Notes on a minibinder for a HigA-family antidote protein

This site on the bacterial addiction module antidote protein of the HigA family mixes nonpolar side chains with glutamates and uncharged polar groups. A binder has to cover the greasy surface while leaving the polar atoms beside it either paired or open to water.

Target sequence: MRTTSVARTTTESIPRDAASVGPAVHPGEILLEEFLKPLEMTQAAAAKTLGMSTVRLNELVRGKRGVTADTALRLAQLFKTTPQFWMHMQANFDLKAAMVRRRTMKLANRA

Starting binder, 88 residues: MISKYFQEPFPPSEEGRKEAEKRVKEFLEEILKLPLSEEARKKVEEAKKNAPELIKKAVEKAIKKGKDFYAIISLDDGYGAVELILYV

This is the structural model for those sequences.
């Protein structure tokens, strides 16, 4: 059954002087750093088991592709998580990205 | 059923450690007030017990890296599952 994970670092975050405002974590980063690496599973092996191309998996772990519901179900089966774990993280990332984009558009419109 | 999610960043400092412990404890205690399955309740209690040590290790790593650390918590009582990740 699920246990707590050990902390790891893989992502450039907002500079420390702005530490109270950090980006949301992409589910691909967690997949790579908290699942693949600790399990010593290559991306090629994971892609085969998940039934997706290595290119598609690489795009996911690099944050270039989001987790779909179908992918979340496959991840949950392989790594013994819930699919909701992946979907919640994806939704949180998408919401934060949209909020930043709206803030940027608002600043541009004021200029 | 019951599904809850938490993700917050904390600065790489003793103040960040204290705030992370407070926020994680508050979140888990609020969850324990819900009508959880016995399986989920047990795992939330275990996460609450283990969180301070995990946060301590995370902040030490975060200080070395000069980066924020994240507390990520996902609960889905429909599966009797709780995940607690301290990510740097």
């Amino acid at each position: 059954m699920r246990t707590t994970s050990v902390a790891r670092t893989t992502t450039e975050s907002i500079p420390r002087d702005a530490a109270s405002v950090g980006p949301a974590v992409h589910p691909g980063e967690i997949l790579l750093e908290e699942f693949l690496k600790p399990l010593e599973m290559t991306q090629a092996a994971a892609a085969k088991t998940l039934g997706m191309s290595t290119v598609r998996l690489n795009e996911l772990v690099r944050g270039k592709r989001g987790v779909t519901a179908d992918t979340a179900l496959r991840l949950a089966q392989l790594f013994k998580t819930t699919p909701q774990f992946w979907m919640h993280m994806q939704a949180n990332f998408d919401l934060k990205a949209a909020m930043v984009r709206r803030r940027t558009m608002k600043l541009a419109n004021r200029a | 059923m019951i599904s809850k999610y938490f993700q917050e960043p904390f600065p790489p400092s003793e103040e960040g450690r204290k705030e992370a412990e407070k926020r994680v404890k508050e979140f888990l205690e609020e969850i324990l007030k819900l009508p959880l399955s016995e399986e989920a309740r047990k795992k939330v209690e275990e996460a609450k017990k283990n969180a301070p040590e995990l946060i301590k290790k995370a902040v030490e790593k975060a200080i070395k890296k000069g980066k924020d650390f994240y507390a990520i918590i996902s609960l889905d009582d429909g599966y009797g599952a709780v995940e607690l990740i301290l990510y740097v």

All structures and outcomes here are computed rather than measured, so read every effect on binding as a prediction.

The binder meets the target mainly through three strands. Strand 1 faces target His88, Met89 and Asn92, strand 2 runs from target Val25 toward Thr82, and strand 3 lies against target Phe85 and the acidic helix bearing Glu29, Glu33 and Glu34. Each round applies script-chosen changes to the working design, the best sequence so far.

Round 1. K22R: predicted to be an essentially neutral change. Binder position 22 lies in helix 1, where neither lysine nor arginine keeps a lasting contact with the target. The pose moves, but the charge is conserved, and the starting sequence remains the working design.

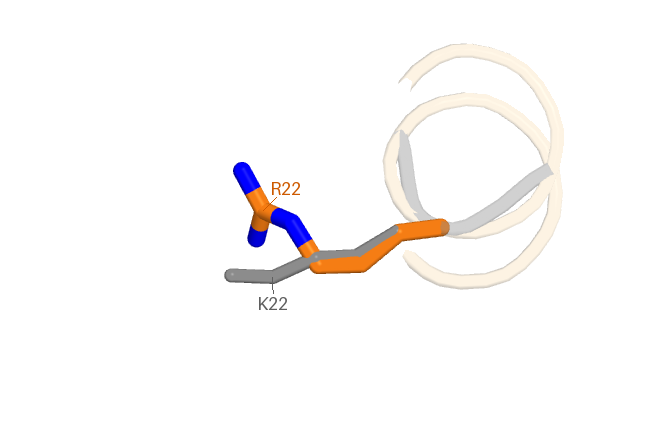
K22R, with the old binder laid onto the new pose, the old side chain gray and the new one orange; target residues, blue in close-ups, are too distant to appear. The close-ups each come from a single predicted structure, whose polar contacts are dashed; only those that persist from model to model count as bonds in the text.

Round 2. Should the binder carry L54V and L84K, its predicted affinity falls sharply. Binder Leu54 in helix 2 and Leu84 in strand 3 only graze the target near Ser5, yet the variant cannot be placed on the target with confidence. Such faint contacts do not explain the loss. Disturbed packing within the binder is possible, but neither change is tested alone, and both are dropped.

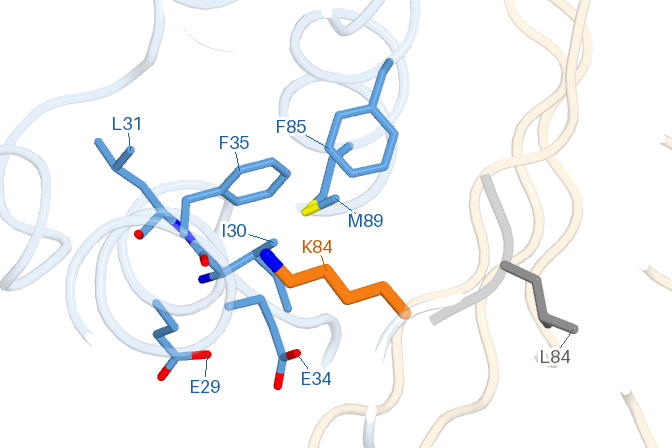
L84K, with the variant laid onto the earlier pose, near target Ile30, Glu34, Phe35 and Phe85.

Round 3. Y87H is computed to favor binding. In strand 3, binder Tyr87 rests against target Val25, Glu29, Ile30, Glu33 and Glu34. Histidine keeps those neighbors in an adjusted pose and adds hydrogen bonds to Glu29 and Glu34. Its compact ring, with nitrogens able to donate to carboxylates, plausibly suits this acidic patch. Y87H enters the working design.

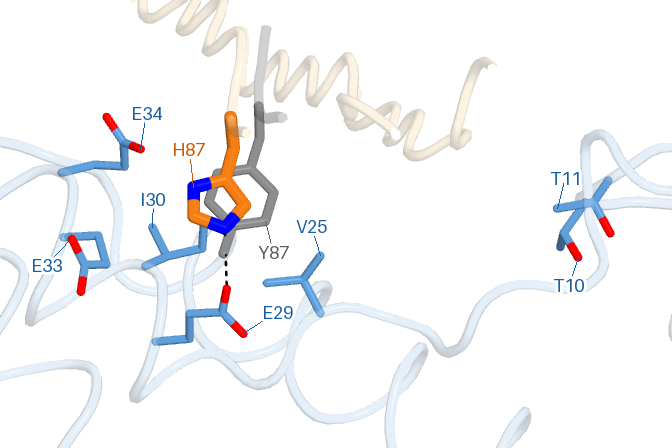
Y87H among target Val25, Glu29, Ile30, Glu33 and Glu34.

Round 4. Predicted affinity after S74E and H87Y stands far below that of the working design. In strand 2, binder Glu74 keeps serine's contact with target Phe85, reaches Gln84 and hydrogen-bonds to Thr82. The restored binder Tyr87 bonds to target Arg8 and Glu29, but the bond to Glu34 is gone. Undoing round 3 likely explains part of the loss, leaving the glutamate's share unknown. Neither change stays.

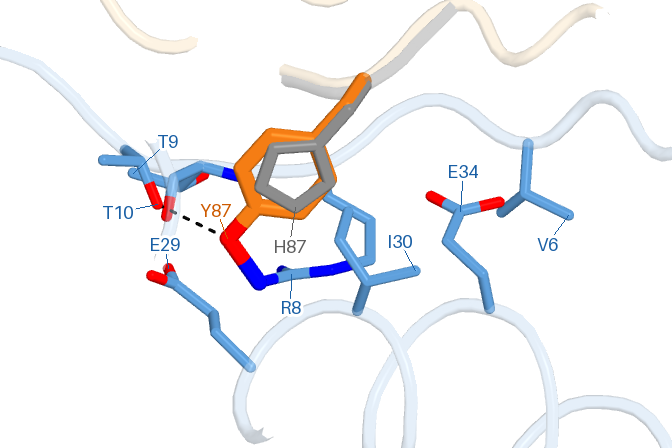
H87Y near target Arg8, Glu29 and Glu34, with the old binder laid onto the new pose.

Round 5. D76L: a worse binder, by prediction. Binder Asp76 in strand 2 touches target Thr82 and Gln84 and hydrogen-bonds to the threonine. Leucine touches the same residues without the bond. A purely nonpolar side chain seems a poor match for these polar neighbors, and the aspartate is retained.

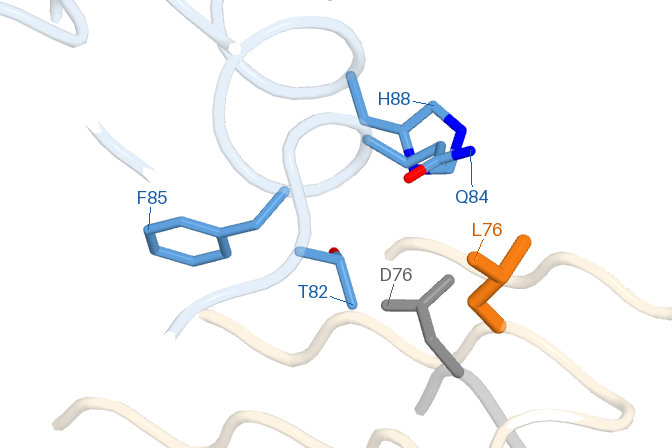
D76L beside target Thr82, Gln84, Phe85 and His88.

Round 6. Should the binder carry H87K, its affinity is expected to fall. Binder Lys87 forms a salt bridge with target Glu29 but gives up histidine's contacts with Glu33 and Glu34. Positive charge alone appears insufficient here, perhaps because a flexible chain spans the glutamates less well than the ring does. The binder keeps His87.

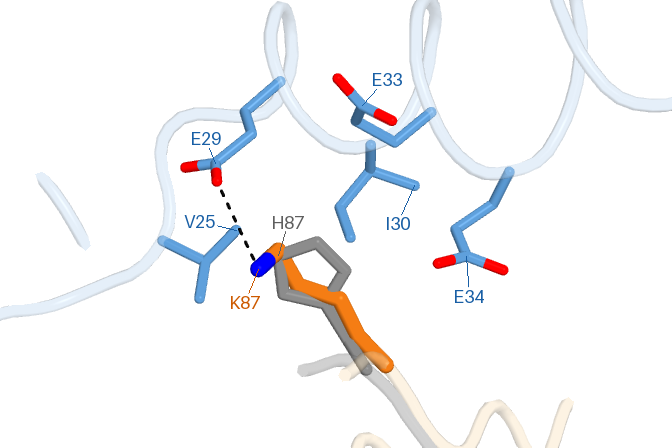
H87K with target Val25, Glu29, Glu33 and Glu34.

Round 7. Y5A is modelled as unfavorable for binding. Binder Tyr5 in strand 1 lies across target His88, Met89 and Asn92, whereas alanine reaches only His88. The binder resettles and brings its Ile72 against target Met89, which apparently does not replace the broad surface of the aromatic ring. The change is set aside.

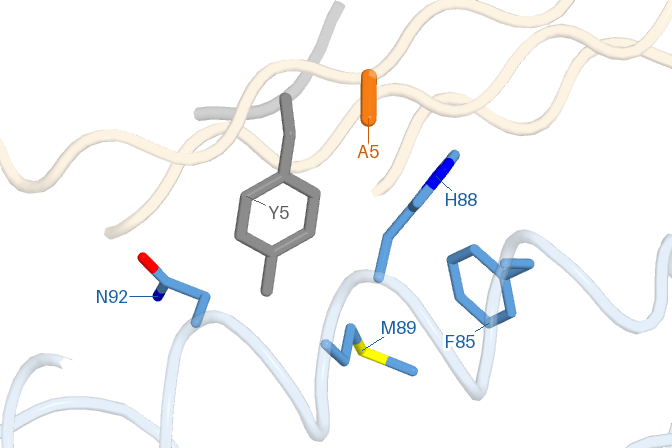
Y5A facing target His88, Met89 and Asn92.

Round 8. Computed affinity after I85V and H87Y stands below that of the working design. Shortening binder Ile85 in strand 3 preserves contact with target Phe85 but loses Glu34 and Phe35. Binder Tyr87 again bonds to target Glu29 without bonding to Glu34, while binder Glu83 gains contact with target Thr81. Either change could contribute to the loss, and neither is kept.

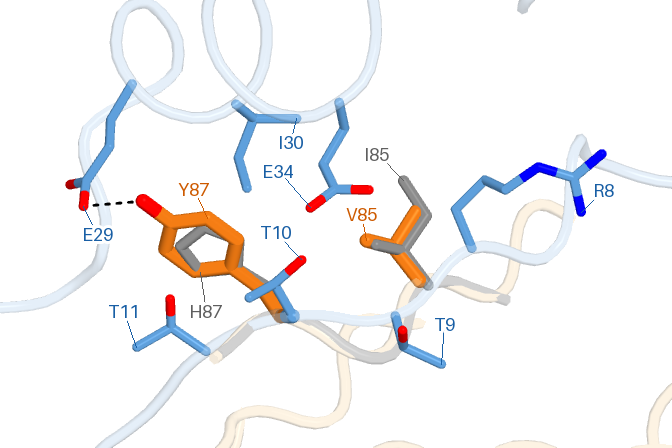
H87Y and I85V near target Glu29, Ile30 and Glu34, with the old binder laid onto the new pose.

Round 9. I72V: probably neutral, as modelled. Binder Ile72 in strand 2 sits against target Ile30, while the shorter valine only brushes target Phe85 and Met89 in a shifted pose. The original contact therefore seems to contribute little. With no clear gain, the working design keeps isoleucine.

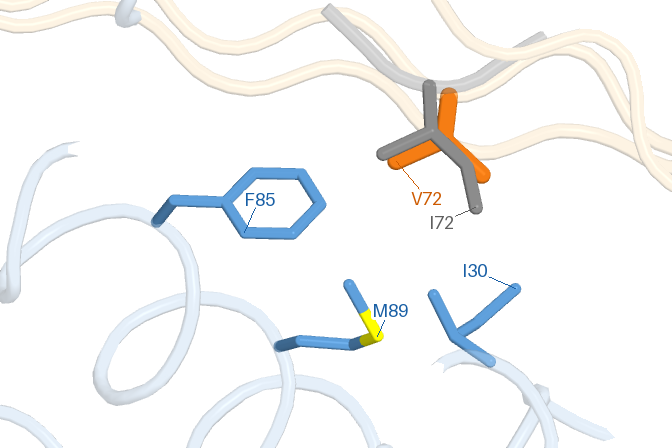
I72V near target Ile30, Phe85 and Met89.

Round 10. With Y5L and Y79V in the binder, affinity is predicted to drop. Binder Leu5 holds target His88 and Asn92 but loses Met89. In the binder's loop, Tyr79 covers target Thr82 and Pro83, whereas valine scarcely reaches Thr82. Binder Gln7 also loses its hydrogen bond to target Asn92. Reduced coverage is a likely cause, though it cannot be apportioned between the changes. Both tyrosines stay.

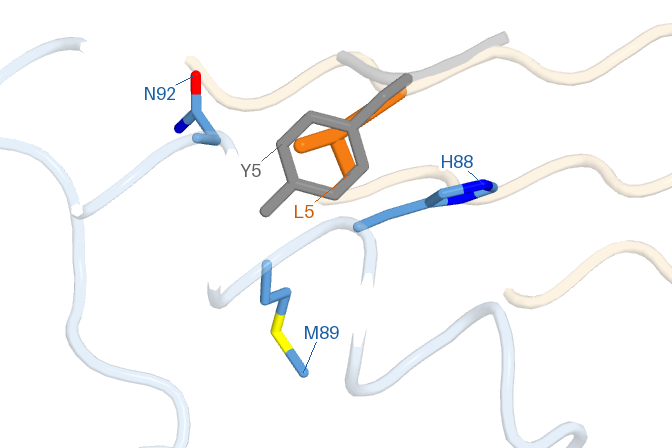
Y5L beside target His88, Met89 and Asn92, with the old binder laid onto the new pose.

Round 11. Q7W is predicted to be unfavorable for binding. Binder Gln7 in strand 1 links separate parts of the target, hydrogen-bonding to the Val25 backbone and to Asn92. Tryptophan leans on target Met89 and Asn92 and makes neither bond. Extra bulk seems a poor trade for a well-placed amide, so glutamine remains.

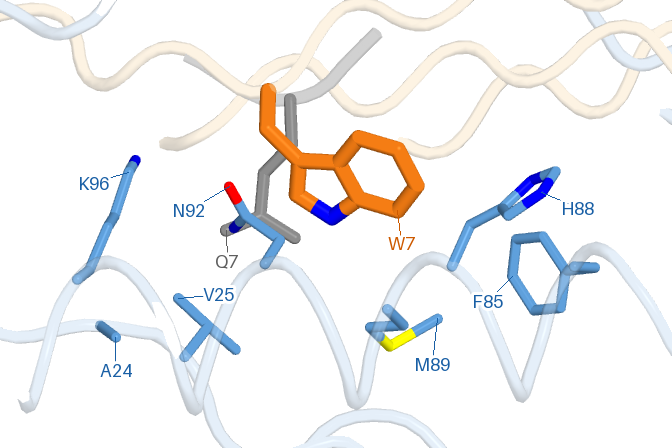
Q7W among target Val25, Met89 and Asn92.

Round 12. Modelled affinity after S3D and Q7E is about level with that of the working design. In strand 1, binder Ser3 skims target Gln84 and His88, and aspartate settles more fully against His88. Binder Glu7 reproduces glutamine's bonds to the target's Val25 backbone and Asn92, which may explain why the pair is tolerated. The working design is unchanged.

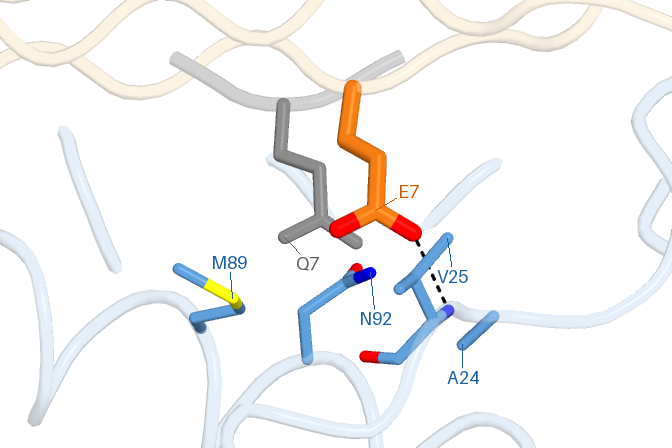
Q7E with target Ala24, Val25, Met89 and Asn92.

Round 13. Q7M with I72W: predicted to be a much worse binder. Binder Met7 trades glutamine's hydrogen bonds for contact with target His88, Met89 and Asn92, and binder Trp72 spreads over target Val25, Ile30 and Met89. As the pose moves, binder Tyr5 loses target Met89 and Asn92, and binder Tyr70 loses its bond to the target's Pro23 backbone. The new side chains may crowd out their neighbors. Both are discarded.

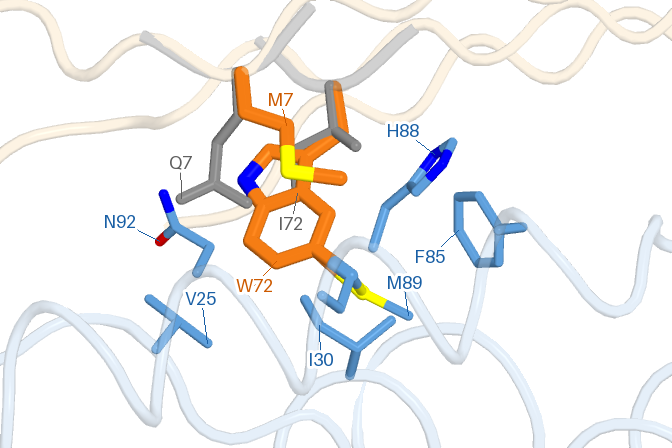
Q7M and I72W near target Val25, Ile30, Met89 and Asn92, with the old binder laid onto the new pose.

Round 14. Should the binder carry S74L, its computed affinity falls. Binder Ser74 touches target Phe85, and leucine extends this to Gln84 and His88. Target Thr82 loses binder Tyr79 but gains contact with binder Ala81 and a bond from its backbone to binder Glu83. Despite the added contacts, leucine may shield polar groups from water without pairing them. It is not adopted.

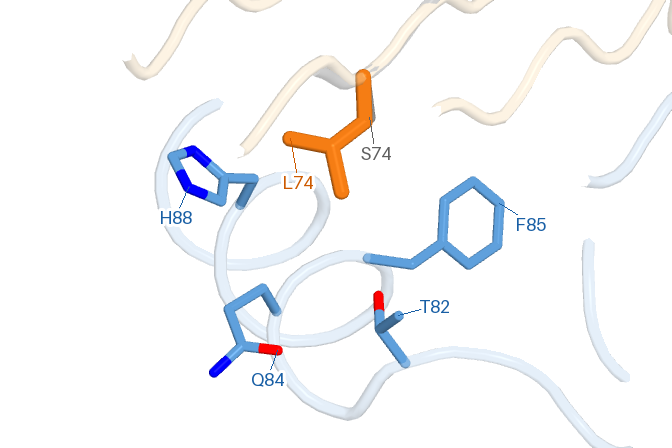
S74L beside target Thr82, Gln84, Phe85 and His88, with the old binder laid onto the new pose.

Round 15. S3D with D76S is predicted to favor binding. Binder Asp3 hydrogen-bonds to target His88, which serine only skimmed. Binder Ser76 keeps the bond to target Thr82 while releasing Gln84. New bonds also join binder Ser74 to target His88 and binder Glu83 to target Thr82. This richer polar network may explain the gain, but neither change is isolated. Both enter the working design.

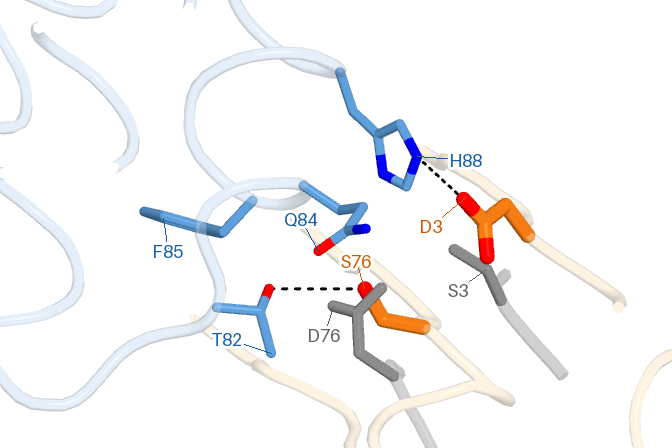
D76S and S3D with target Thr82, Gln84, Phe85 and His88.

Round 16. Predicted affinity after S74N stands above that of the working design. Binder Asn74 keeps serine's contact with target Phe85 and its bond to His88, and adds a bond to Thr82. The amide appears well sized to bridge them. Binder Asp3 loses its bond to target His88, but binder Glu83 gains target Thr81, and binder Arg23 is no longer close to the like-charged target Arg16, which may also help. S74N is carried forward.

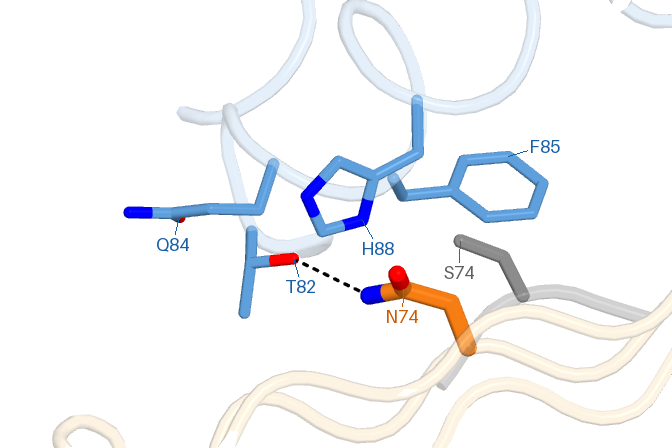
S74N among target Thr82, Gln84, Phe85 and His88.

Round 17. Q7Y: a much weaker binder in the prediction. Binder Tyr7 still bonds to the target's Val25 backbone, and its own backbone bonds to target Lys96, but the hydrogen bond to target Asn92 disappears. Target Met89 also exchanges binder Tyr5 for binder Ile72. As with tryptophan and methionine, losing the Asn92 bond is a plausible part of the cost. Glutamine stays.

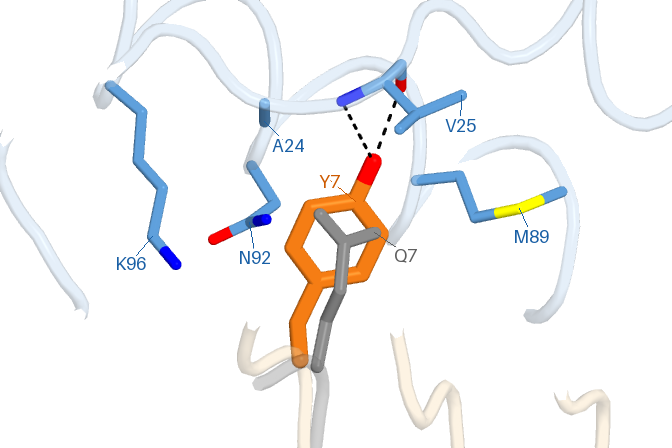
Q7Y near target Val25, Met89, Asn92 and Lys96.

Round 18. Should the binder carry S76N, its affinity is expected to hold roughly steady. Binder Asn76 gives up serine's bond to target Thr82 and only grazes Thr82 and Gln84, while binder Asp3 regains its bond to target His88. Either these effects offset each other or the bond from position 76 is dispensable here. The working design keeps serine.

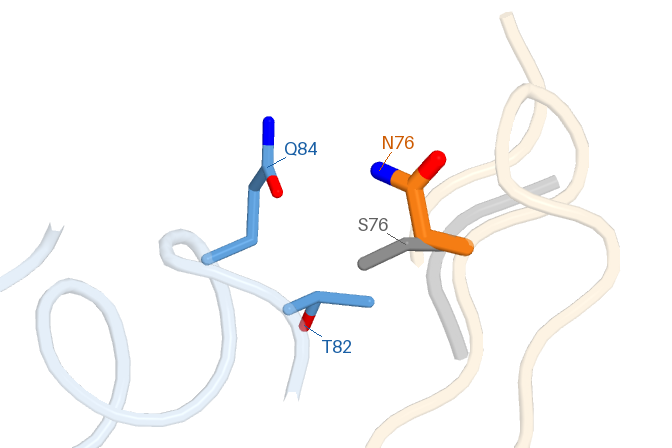
S76N beside target Thr82 and Gln84.

Round 19. N74L is computed to be unfavorable for binding. Binder Leu74 lies against target Gln84, Phe85 and His88 but cannot make asparagine's bonds to Thr82 and His88. Target Thr82 also loses packing with binder Ser76 and a bond to binder Glu83, although binder Asp3 bonds to target His88 again. As in round 14, greasy contact seems ill suited to this polar spot, and asparagine remains.

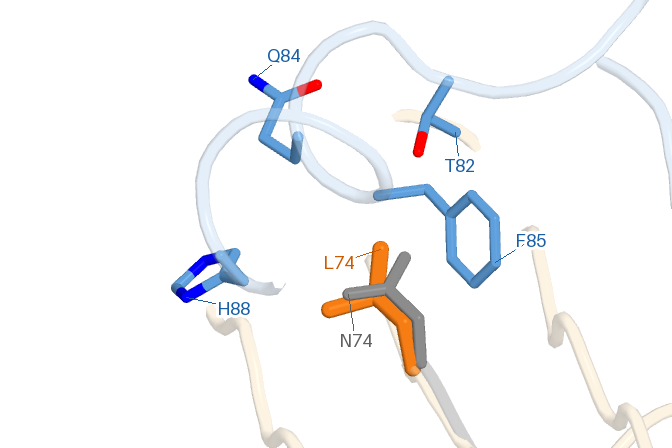
N74L near target Thr82, Gln84, Phe85 and His88, with the old binder laid onto the new pose.

The best design overall comes from round 16 and carries S3D, S74N, D76S and Y87H. It is predicted to bind far better than the start, and its interface is modelled with confidence.

Final binder: MIDKYFQEPFPPSEEGRKEAEKRVKEFLEEILKLPLSEEARKKVEEAKKNAPELIKKAVEKAIKKGKDFYAIINLSDGYGAVELILHV

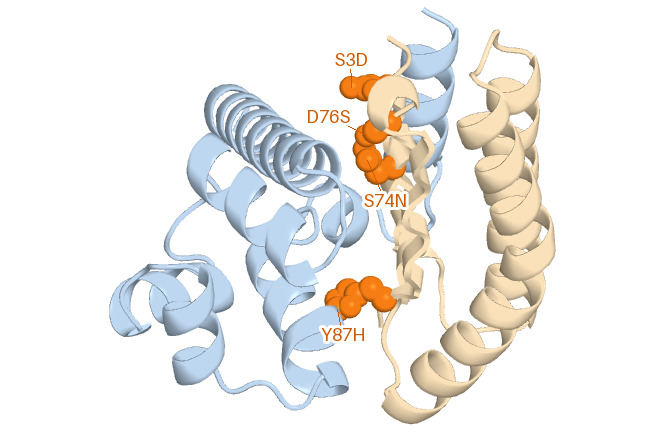
The whole final complex, with the target pale blue, the binder pale orange and the side chains that differ from the start as orange spheres.

For this target, the predictions favor polar side chains that bridge neighboring groups. These are histidine at binder position 87 for target Glu29 and Glu34, asparagine at binder position 74 for target Thr82 and His88, and glutamine at binder position 7 for the target's Val25 backbone and Asn92. Glutamate at position 7 appears tolerated alongside S3D. Binder position 76 suits a small polar residue, with serine favored in combination with binder Asp3, and binder Glu83 adds further bonds to target Thr82.

Around these links, the predictions favor a broad side chain such as tyrosine at binder position 5, covering target His88, Met89 and Asn92. Binder Tyr79 and Ile85 also seem worth keeping, though that evidence comes from paired changes, while position 72 accepts isoleucine or valine. The choices to avoid in the binder are leucine at 74 or 76, aromatic rings at 7, alanine at 5, lysine or tyrosine in place of His87, and the pairs Q7M with I72W and L54V with L84K.